Swapping residues in a nanobody against a Leptonema illini protein

The target is a plasmid stabilization system protein from Leptonema illini.

Target sequence: MKRYKFGEHARQELILTTKGYRAISASLSRRFVKEFQATLSTIRQFPEIGVQSYGGAQKFHLDVFKYTIVYIVLDDIVHIVAVAPQRKKPGYWKDRLRNIHQ

Starting nanobody, numbered sequentially rather than by an antibody scheme: QVQLVETGGGLVQPGGSLRLSCTASGFTLSSFTSTWYRQAPGKQRELVAVIASATGRTNYTDSVRGRFTISRDNTKNMVYLQMNSLKPEDTAVYYCNVIGNDSWGQGTQVTVSS

Predicted starting complex, target first:
């Protein structure tokens, strides 16, 4: 299972999304985190499962919650680029790739 | 109530083939990323194969790659695991599931023995 890191913006997106669901109910927030963690675990075991996107990034959808994990694999590390709402403009995260490439 | 039922296990000689089936009641399997796991006696349950809900993309653990094929039939609400070139180390109870579900079926026993 590959190691992983959150980019700064992706970490904030996860925190804000989790808080948003918690404001609705604790149960909804726990369900989101559980699906997110299970989805990330699948990506870490099978990184090629995602659909290719801009700049070598890949995308993989959550099944229930309308979010997409955007990630890129560099040096055997899964870098989480975005925790993207599916309603948001496609590719809004593209500039974040410069920070990961350094 | 959501239930997952695995069938198709059995005793087979090394080099043989089996096809496992997964059926679900209470939900549509094609809406979820589906998985096959296996558990040998005294070992932890391990992920074997995955098929992504939206894209149908598949992946496999290295020890089965090229020998096992996960697939689905949406008209029958079924997921399959085709197992070819079976080896004694494939002996285990096989379970199907979907991402994020904590409930497990009884599984189906696969025994590969000469």
């Amino acid at each position: 299972m590959k190691r992983y890191k959150f980019g700064e913006h992706a970490r904030q997106e996860l925190i804000l999304t989790t808080k948003g669901y918690r404001a609705i109910s604790a149960s909804l927030s726990r369900r989101f985190v559980k699906e997110f963690q299970a989805t990330l675990s699948t990506i870490r075991q099978f990184p090629e499962i995602g659909v290719q996107s801009y700049g070598g990034a890949q995308k993989f959808h959550l099944d229930v919650f309308k979010y997409t994990i955007v990630y890129i694999v560099l040096d055997d590390i899964v870098h989480i680029v975005a925790v993207a709402p599916q309603r948001k403009k496609p590719g809004y995260w593209k500039d974040r790739l410069r920070n990961i490439h350094q | 109530q959501v239930q997952l039922v695995e069938t198709g296990g059995g005793l087979v000689q090394p080099g043989g083939s089996l096809r496992l089936s997964c059926t679900a009641s209470g939900f549509t399997l094609s809406s979820f990323t589906s998985t096959w796991y296996r558990q040998a006696p005294g070992k932890q349950r391990e992920l074997v194969a995955v098929i992504a809900s939206a894209t149908g993309r598949t992946n496999y653990t290295d020890s089965v790659r090229g020998r096992f094929t996960i697939s689905r039939d949406n008209t029958k609400n079924m997921v399959y695991l085709q197992m070819n070139s079976l080896k004694p180390e494939d002996t285990a109870v096989y379970y199907c599931n979907v991402i994020g579900n904590d409930s497990w079926g009884q599984g189906t026993q696969v025994t590969v023995s000469s």

All structures and binding effects here are computed predictions, not measurements.

What does N59Q do in the binder's CDR2, where Asn59 rests against target Phe46?

Prediction: A large loss, so the starting design remains the parent sequence. The variant cannot be placed reliably on the target, which leaves no contacts to explain why the longer amide fares badly in this setting.

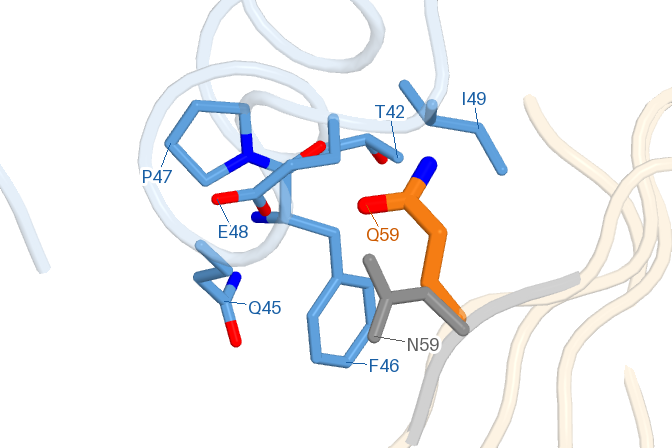
N59Q overlaid on the parent's pose near target Phe46, Glu48 and Ile49, with the old side chain gray, the new one orange and target residues blue. Here and below, any dashes link polar atoms that lie close in one sampled model; a bond that most other predictions lack is treated as absent in the text.

Gly100 in CDR3 grazes target Lys34 and Ala38. How does G100P fare?

Prediction: The swap is predicted to weaken binding and is dropped. No dependable complex emerges. Proline restricts the backbone far more than glycine does, so it may disturb the shape of the loop.

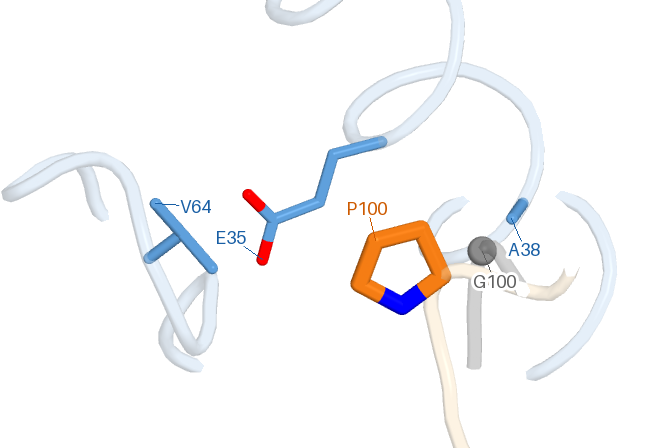
G100P overlaid on the parent's pose near target Glu35, Ala38 and Val64.

Thr33 in CDR1 hydrogen-bonds to target Asp63 through both backbone and side chain. What follows from T33R?

Prediction: A large predicted loss leaves the parent sequence in place. The binding mode becomes uncertain. Although arginine complements aspartate in charge, it is probably too long to reproduce threonine's close hydrogen bonding.

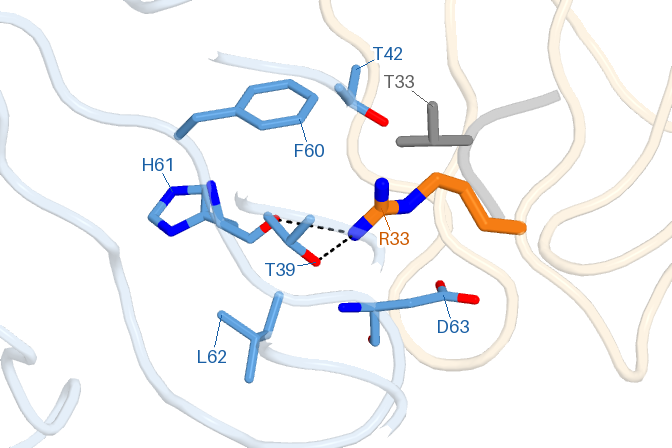
T33R with target Thr39, Thr42, Phe60 and Asp63.

Does S31A matter, given that Ser31 in CDR1 only brushes target Asp63?

Prediction: It is predicted to be harmless, but brings no gain and is not kept. Alanine makes the same glancing contact, suggesting that the serine hydroxyl contributes little.

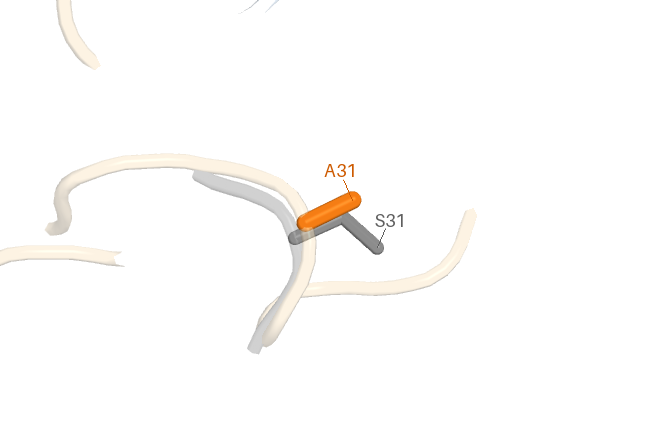
S31A, with no target residue near enough to draw.

What if binder Asn59, which lies against target Phe46, becomes threonine through N59T?

Prediction: Binding is predicted to weaken sharply, and the variant is set aside. It has no trustworthy placement. A short, branched side chain may fit poorly beside Phe46, though no contacts confirm this.

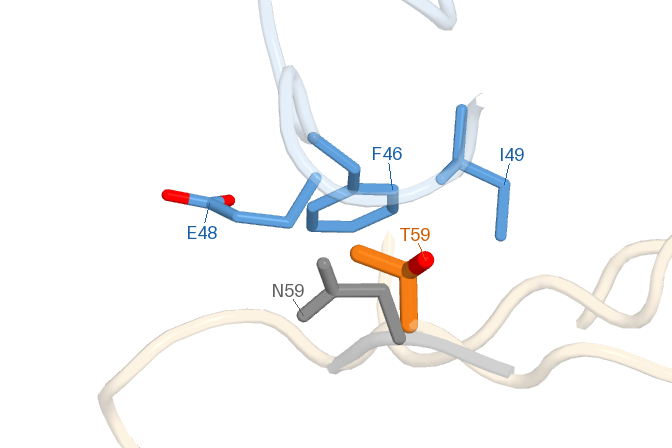
N59T overlaid on the parent's pose near target Phe46, Glu48 and Ile49.

Binder Phe32 leans on target Asp63 and Val64, and binder Asn59 on target Phe46. What do F32I and N59Y do together?

Prediction: The pair is predicted to be harmful, and neither swap is kept. With two changes and no reliable complex, the loss cannot be assigned to either.

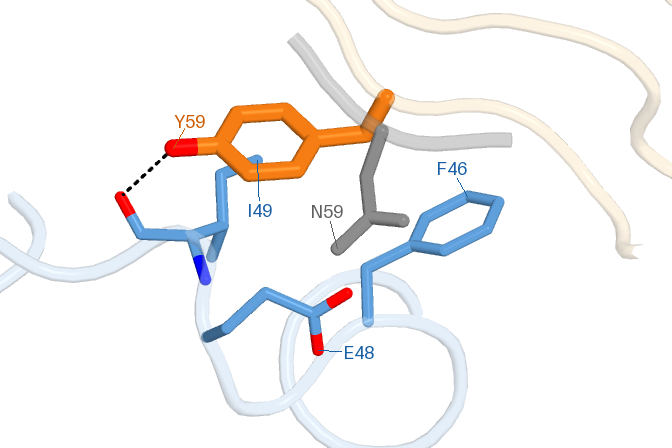
N59Y with target Phe46, Glu48 and Ile49.

How about F32R, which puts a positive charge where the CDR1 phenyl ring meets target Asp63 and Val64?

Prediction: A large predicted gain makes this variant the parent sequence. Arg32 keeps both contacts and adds a salt bridge to Asp63, while binder Arg57 stops packing against target Gly50. Arginine likely suits this spot because its hydrocarbon stem can still lie along the surface while its tip pairs with the acid.

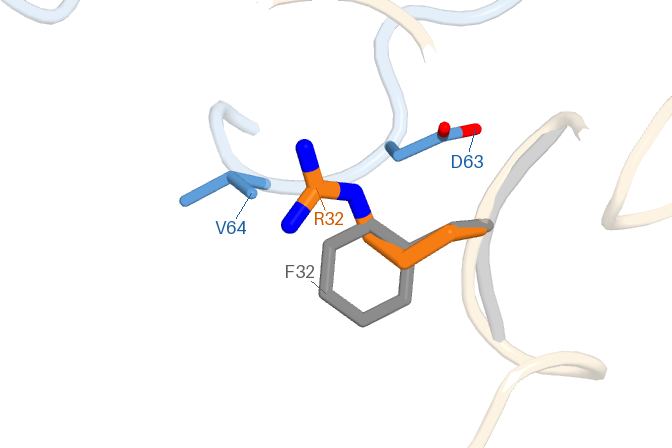
F32R with target Asp63 and Val64.

With Arg32 in place, what comes of T33P at the binder threonine that hydrogen-bonds to target Asp63?

Prediction: It is predicted to be very harmful and is discarded. The nanobody docks differently, with Pro33 against target Ile49, Gly50 and Val51. Proline has neither a hydroxyl nor a backbone NH, so the swap probably removes an anchor that sets the binder's orientation.

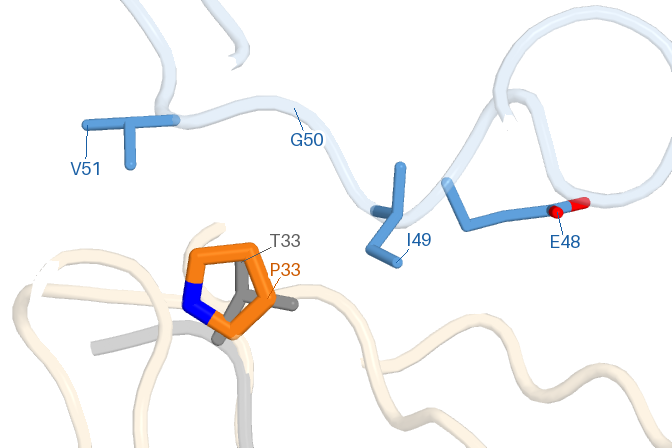
T33P near target Ile49, Gly50 and Val51, with the parent overlaid on the variant's pose.

Binder Asn59 still contacts target Phe46. What does the ring introduced by N59H do?

Prediction: The result is a predicted loss, so asparagine stays. His59 touches target Phe46, Glu48 and Ile49, and binder Val50 picks up target Thr42. These added contacts do not explain the loss, a reminder that touching more need not mean fitting better.

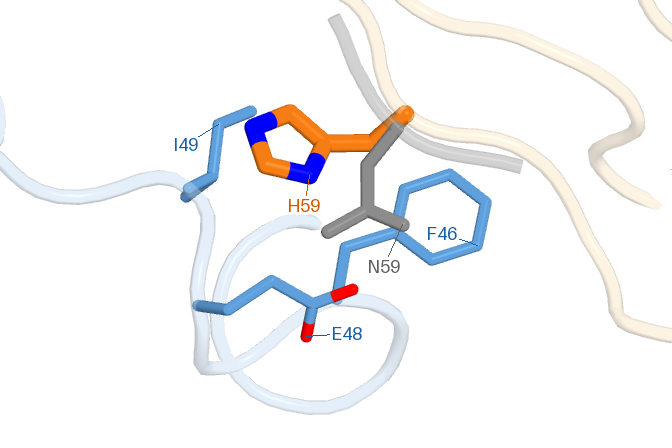
N59H with target Phe46, Glu48 and Ile49.

And N59Q, lengthening the same binder asparagine beside target Phe46 in the current parent sequence?

Prediction: This time the swap is predicted to strengthen binding, and it joins F32R in the parent sequence. Gln59 spans target Phe46, Glu48 and Ile49. Binder Ala52 also gains contact with Ile49, and framework Thr61 with Phe46. The same swap gave a large predicted loss alongside binder Phe32, so Arg32 may steady the complex enough for glutamine's reach to become useful.

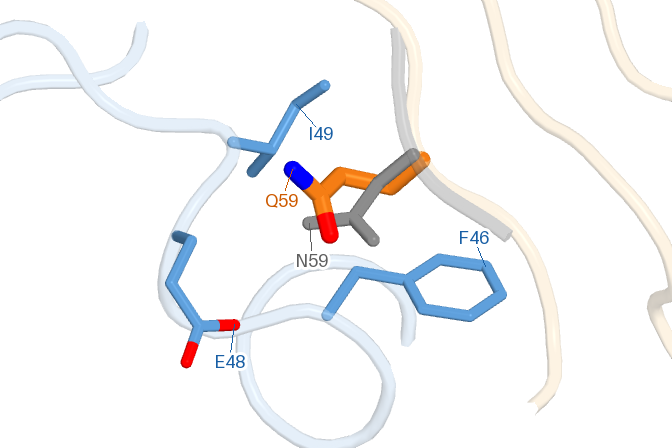
N59Q with target Phe46, Glu48 and Ile49.

Ser30 in CDR1 makes no consistent contact with the target. What is the effect of S30G?

Prediction: Predicted binding is essentially unchanged, and serine stays. Glycine does not engage the target either, and the loop seems to tolerate the extra flexibility.

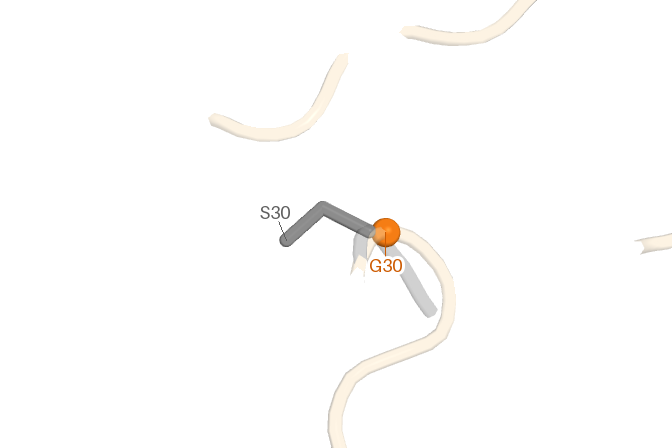
S30G, with no target residue near enough to draw.

Asp102 in CDR3 lies against target Lys34 and forms a salt bridge with it. How does D102P turn out?

Prediction: A large loss is predicted, and the swap is dropped. Pro102 has no lasting contact with the target. Losing the charge pair is a likely cause, although proline may also distort the loop.

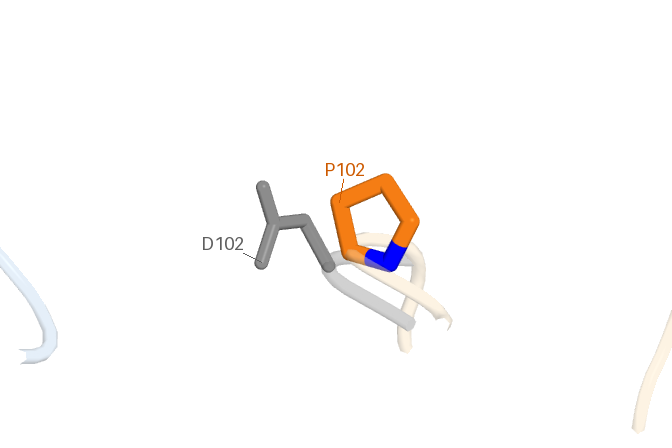
D102P, with the parent overlaid on the variant's pose and no target residue near enough to draw.

Binder Arg32 pairs with target Asp63 and touches Val64, while Thr55 in CDR2 skims target Val51. What happens with R32D plus T55I?

Prediction: Together they are predicted to weaken binding greatly, so the parent sequence stands. No convincing complex forms. Replacing a salt bridge with two neighbouring negative charges is a plausible cause, but the effect of T55I cannot be separated out.

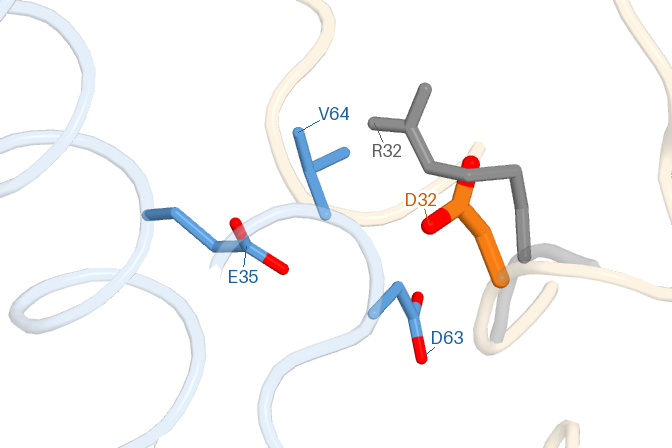
R32D overlaid on the parent's pose near target Glu35, Asp63 and Val64.

Arg57 in CDR2 hydrogen-bonds to the backbone of target Glu48, Ile49 and Gly50 and rests on Ile49. Nearby, binder Gln59 covers target Phe46, Glu48 and Ile49. What do R57I and Q59N do?

Prediction: This variant shows a predicted loss and is not carried forward. Ile57 still touches Ile49, but its side chain cannot hydrogen-bond. Asn59 reaches only Phe46, which binder Thr61 no longer contacts. Undoing the earlier glutamine gain probably contributes, so the cost of losing arginine is unclear.

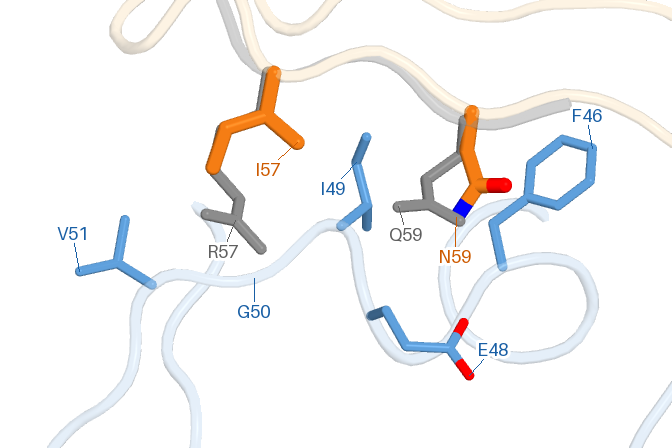
R57I and Q59N with target Phe46, Glu48, Ile49, Gly50 and Val51.

What does S31N change, placing an amide where binder Ser31 lightly meets target Asp63?

Prediction: The swap is predicted to be neutral and is not adopted. Asn31 stays at the fringe of Asp63. Serine, alanine and asparagine behave alike here, suggesting that this side chain does little at the interface.

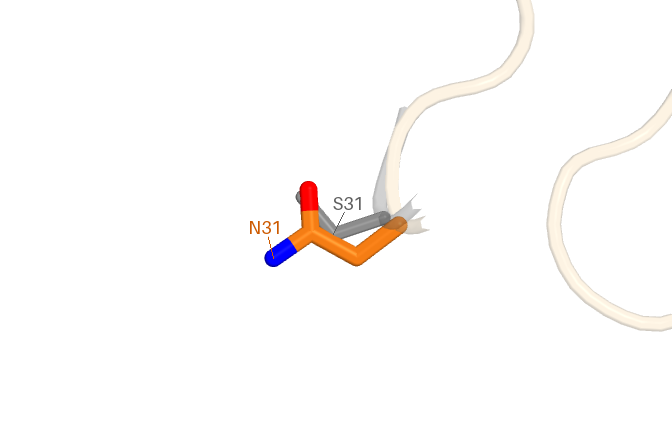
S31N, with no target residue near enough to draw.

Ile99 in CDR3 sits on a target helix at Ala38, Thr39 and Thr42. What results from I99R?

Prediction: The predicted loss is large, and isoleucine stays. Arg99 touches target Ala38 and Phe60, hydrogen-bonds to Thr39 and Thr42, and forms a salt bridge with Asp63. Binder Thr55 and Arg57 gain some packing too. However, binder Arg32 loses its own bridge to Asp63, and binder Ala52 and Asp102 lose packing against target Ile49 and Lys34, respectively. The two arginines may compete for one acid, and a charged group may be costly to bury where isoleucine sat.

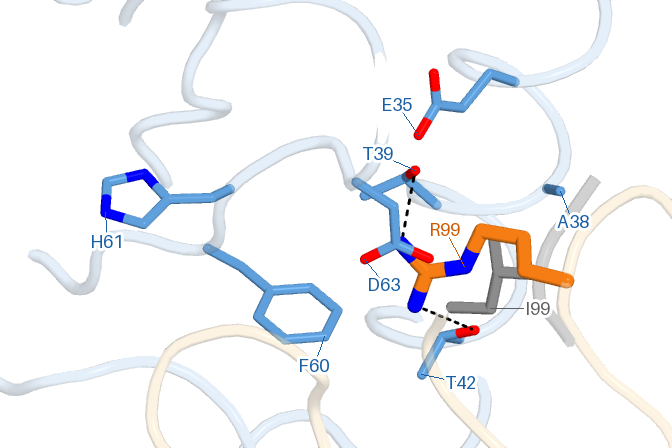
I99R with target Ala38, Thr39, Thr42, Phe60 and Asp63.

Binder Thr33 hydrogen-bonds to target Asp63, and Ala52 in CDR2 nestles against target Ile49 and Phe60. How do T33D and A52S fare together?

Prediction: They are predicted to be strongly harmful, and both are dropped. The variant has no well-defined placement. Asp33 could repel Asp63, and serine could be too polar for its hydrophobic neighbours, but neither effect is isolated.

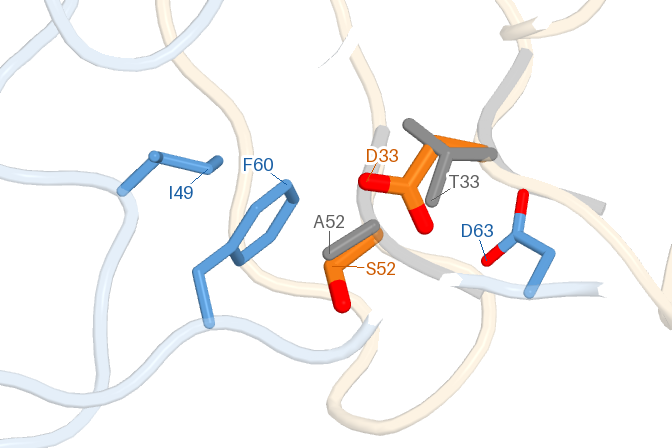
T33D and A52S overlaid on the parent's pose near target Ile49, Phe60 and Asp63.

In CDR2, Ser53 hydrogen-bonds to target Asp63, and Ala54 just reaches target His61. What is the outcome of S53Y with A54D?

Prediction: The pair is predicted to be helpful, and both swaps enter the parent sequence. Tyr53 trades the hydrogen bond for packing against Asp63, while Asp54 still only grazes His61. Binder Thr55 settles onto target Val51, and binder Ala52 loses target Ile49. The ring's broader surface may outweigh the lost bond, but neither swap can be credited alone.

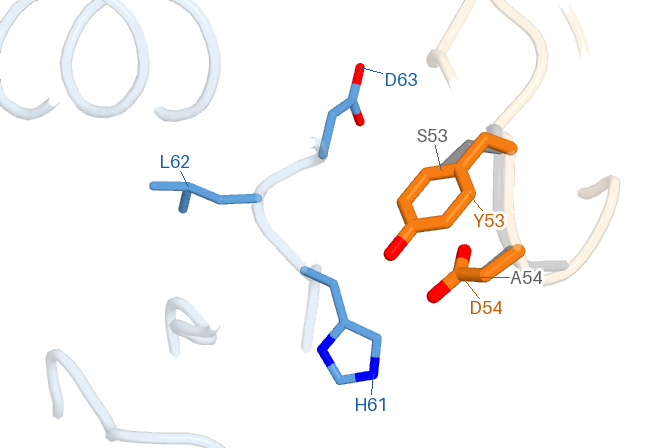
S53Y and A54D with target His61, Leu62 and Asp63.

Binder Arg32 lies along target Asp63 and Val64, bridging to the acid, and binder Gly100 brushes target Lys34 and Ala38. What do R32K and G100R bring?

Prediction: They bring a large predicted loss, and the parent sequence is retained. Lys32 hardly reaches Asp63 or Val64 and makes no salt bridge. Arg100 pairs with target Glu35 but also comes near the positive charge of target Arg31. The weakened contact at position 32, the repulsion, or the loss of a flexible glycine could each contribute.

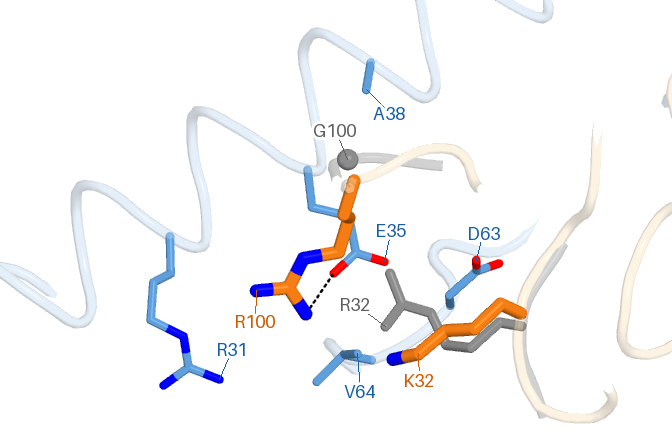
G100R and R32K with target Arg31, Glu35, Ala38, Asp63 and Val64.

The best design overall carries F32R, S53Y, A54D and N59Q. It shows a large predicted gain over the start, and its interface is modelled with confidence.

Final sequence: QVQLVETGGGLVQPGGSLRLSCTASGFTLSSRTSTWYRQAPGKQRELVAVIAYDTGRTQYTDSVRGRFTISRDNTKNMVYLQMNSLKPEDTAVYYCNVIGNDSWGQGTQVTVSS

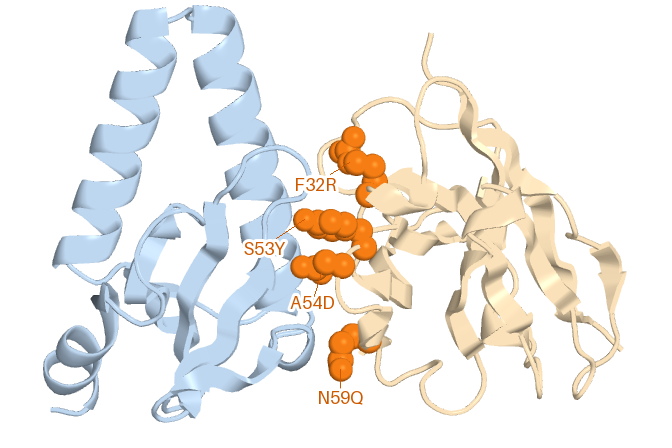
The final complex, with the target pale blue, the binder pale orange and side chains that differ from the start as orange spheres.

The predictions favor a binder organized around target Asp63. Arginine at binder position 32 supplies both packing and a salt bridge, and threonine at 33 supplies hydrogen bonds. Binder Tyr53 lies against the same acid and is favored together with Asp54.

On the target stretch from Gln45 to Val51, the favored binder has Arg57 for backbone hydrogen bonds and glutamine at 59, which is predicted to help only once Arg32 is present. Binder Leu47, Val50, Thr55 and Thr61 add packing there, and the small Ala52 meets target Phe60. Along the target helix, the predictions favor hydrophobic Ile99 in the binder against Ala38 and Thr42, and acidic Asp102 opposite Lys34.

Binder positions 30 and 31 tolerate the swaps tried. The predictions argue against proline at 33, 100 or 102, arginine at 33 or 99, and threonine or histidine at 59. Acids at 32 or 33, lysine at 32 and arginine at 100 also look unfavorable, though each appears only alongside another swap. New contacts are best weighed against those they displace, especially at target Asp63.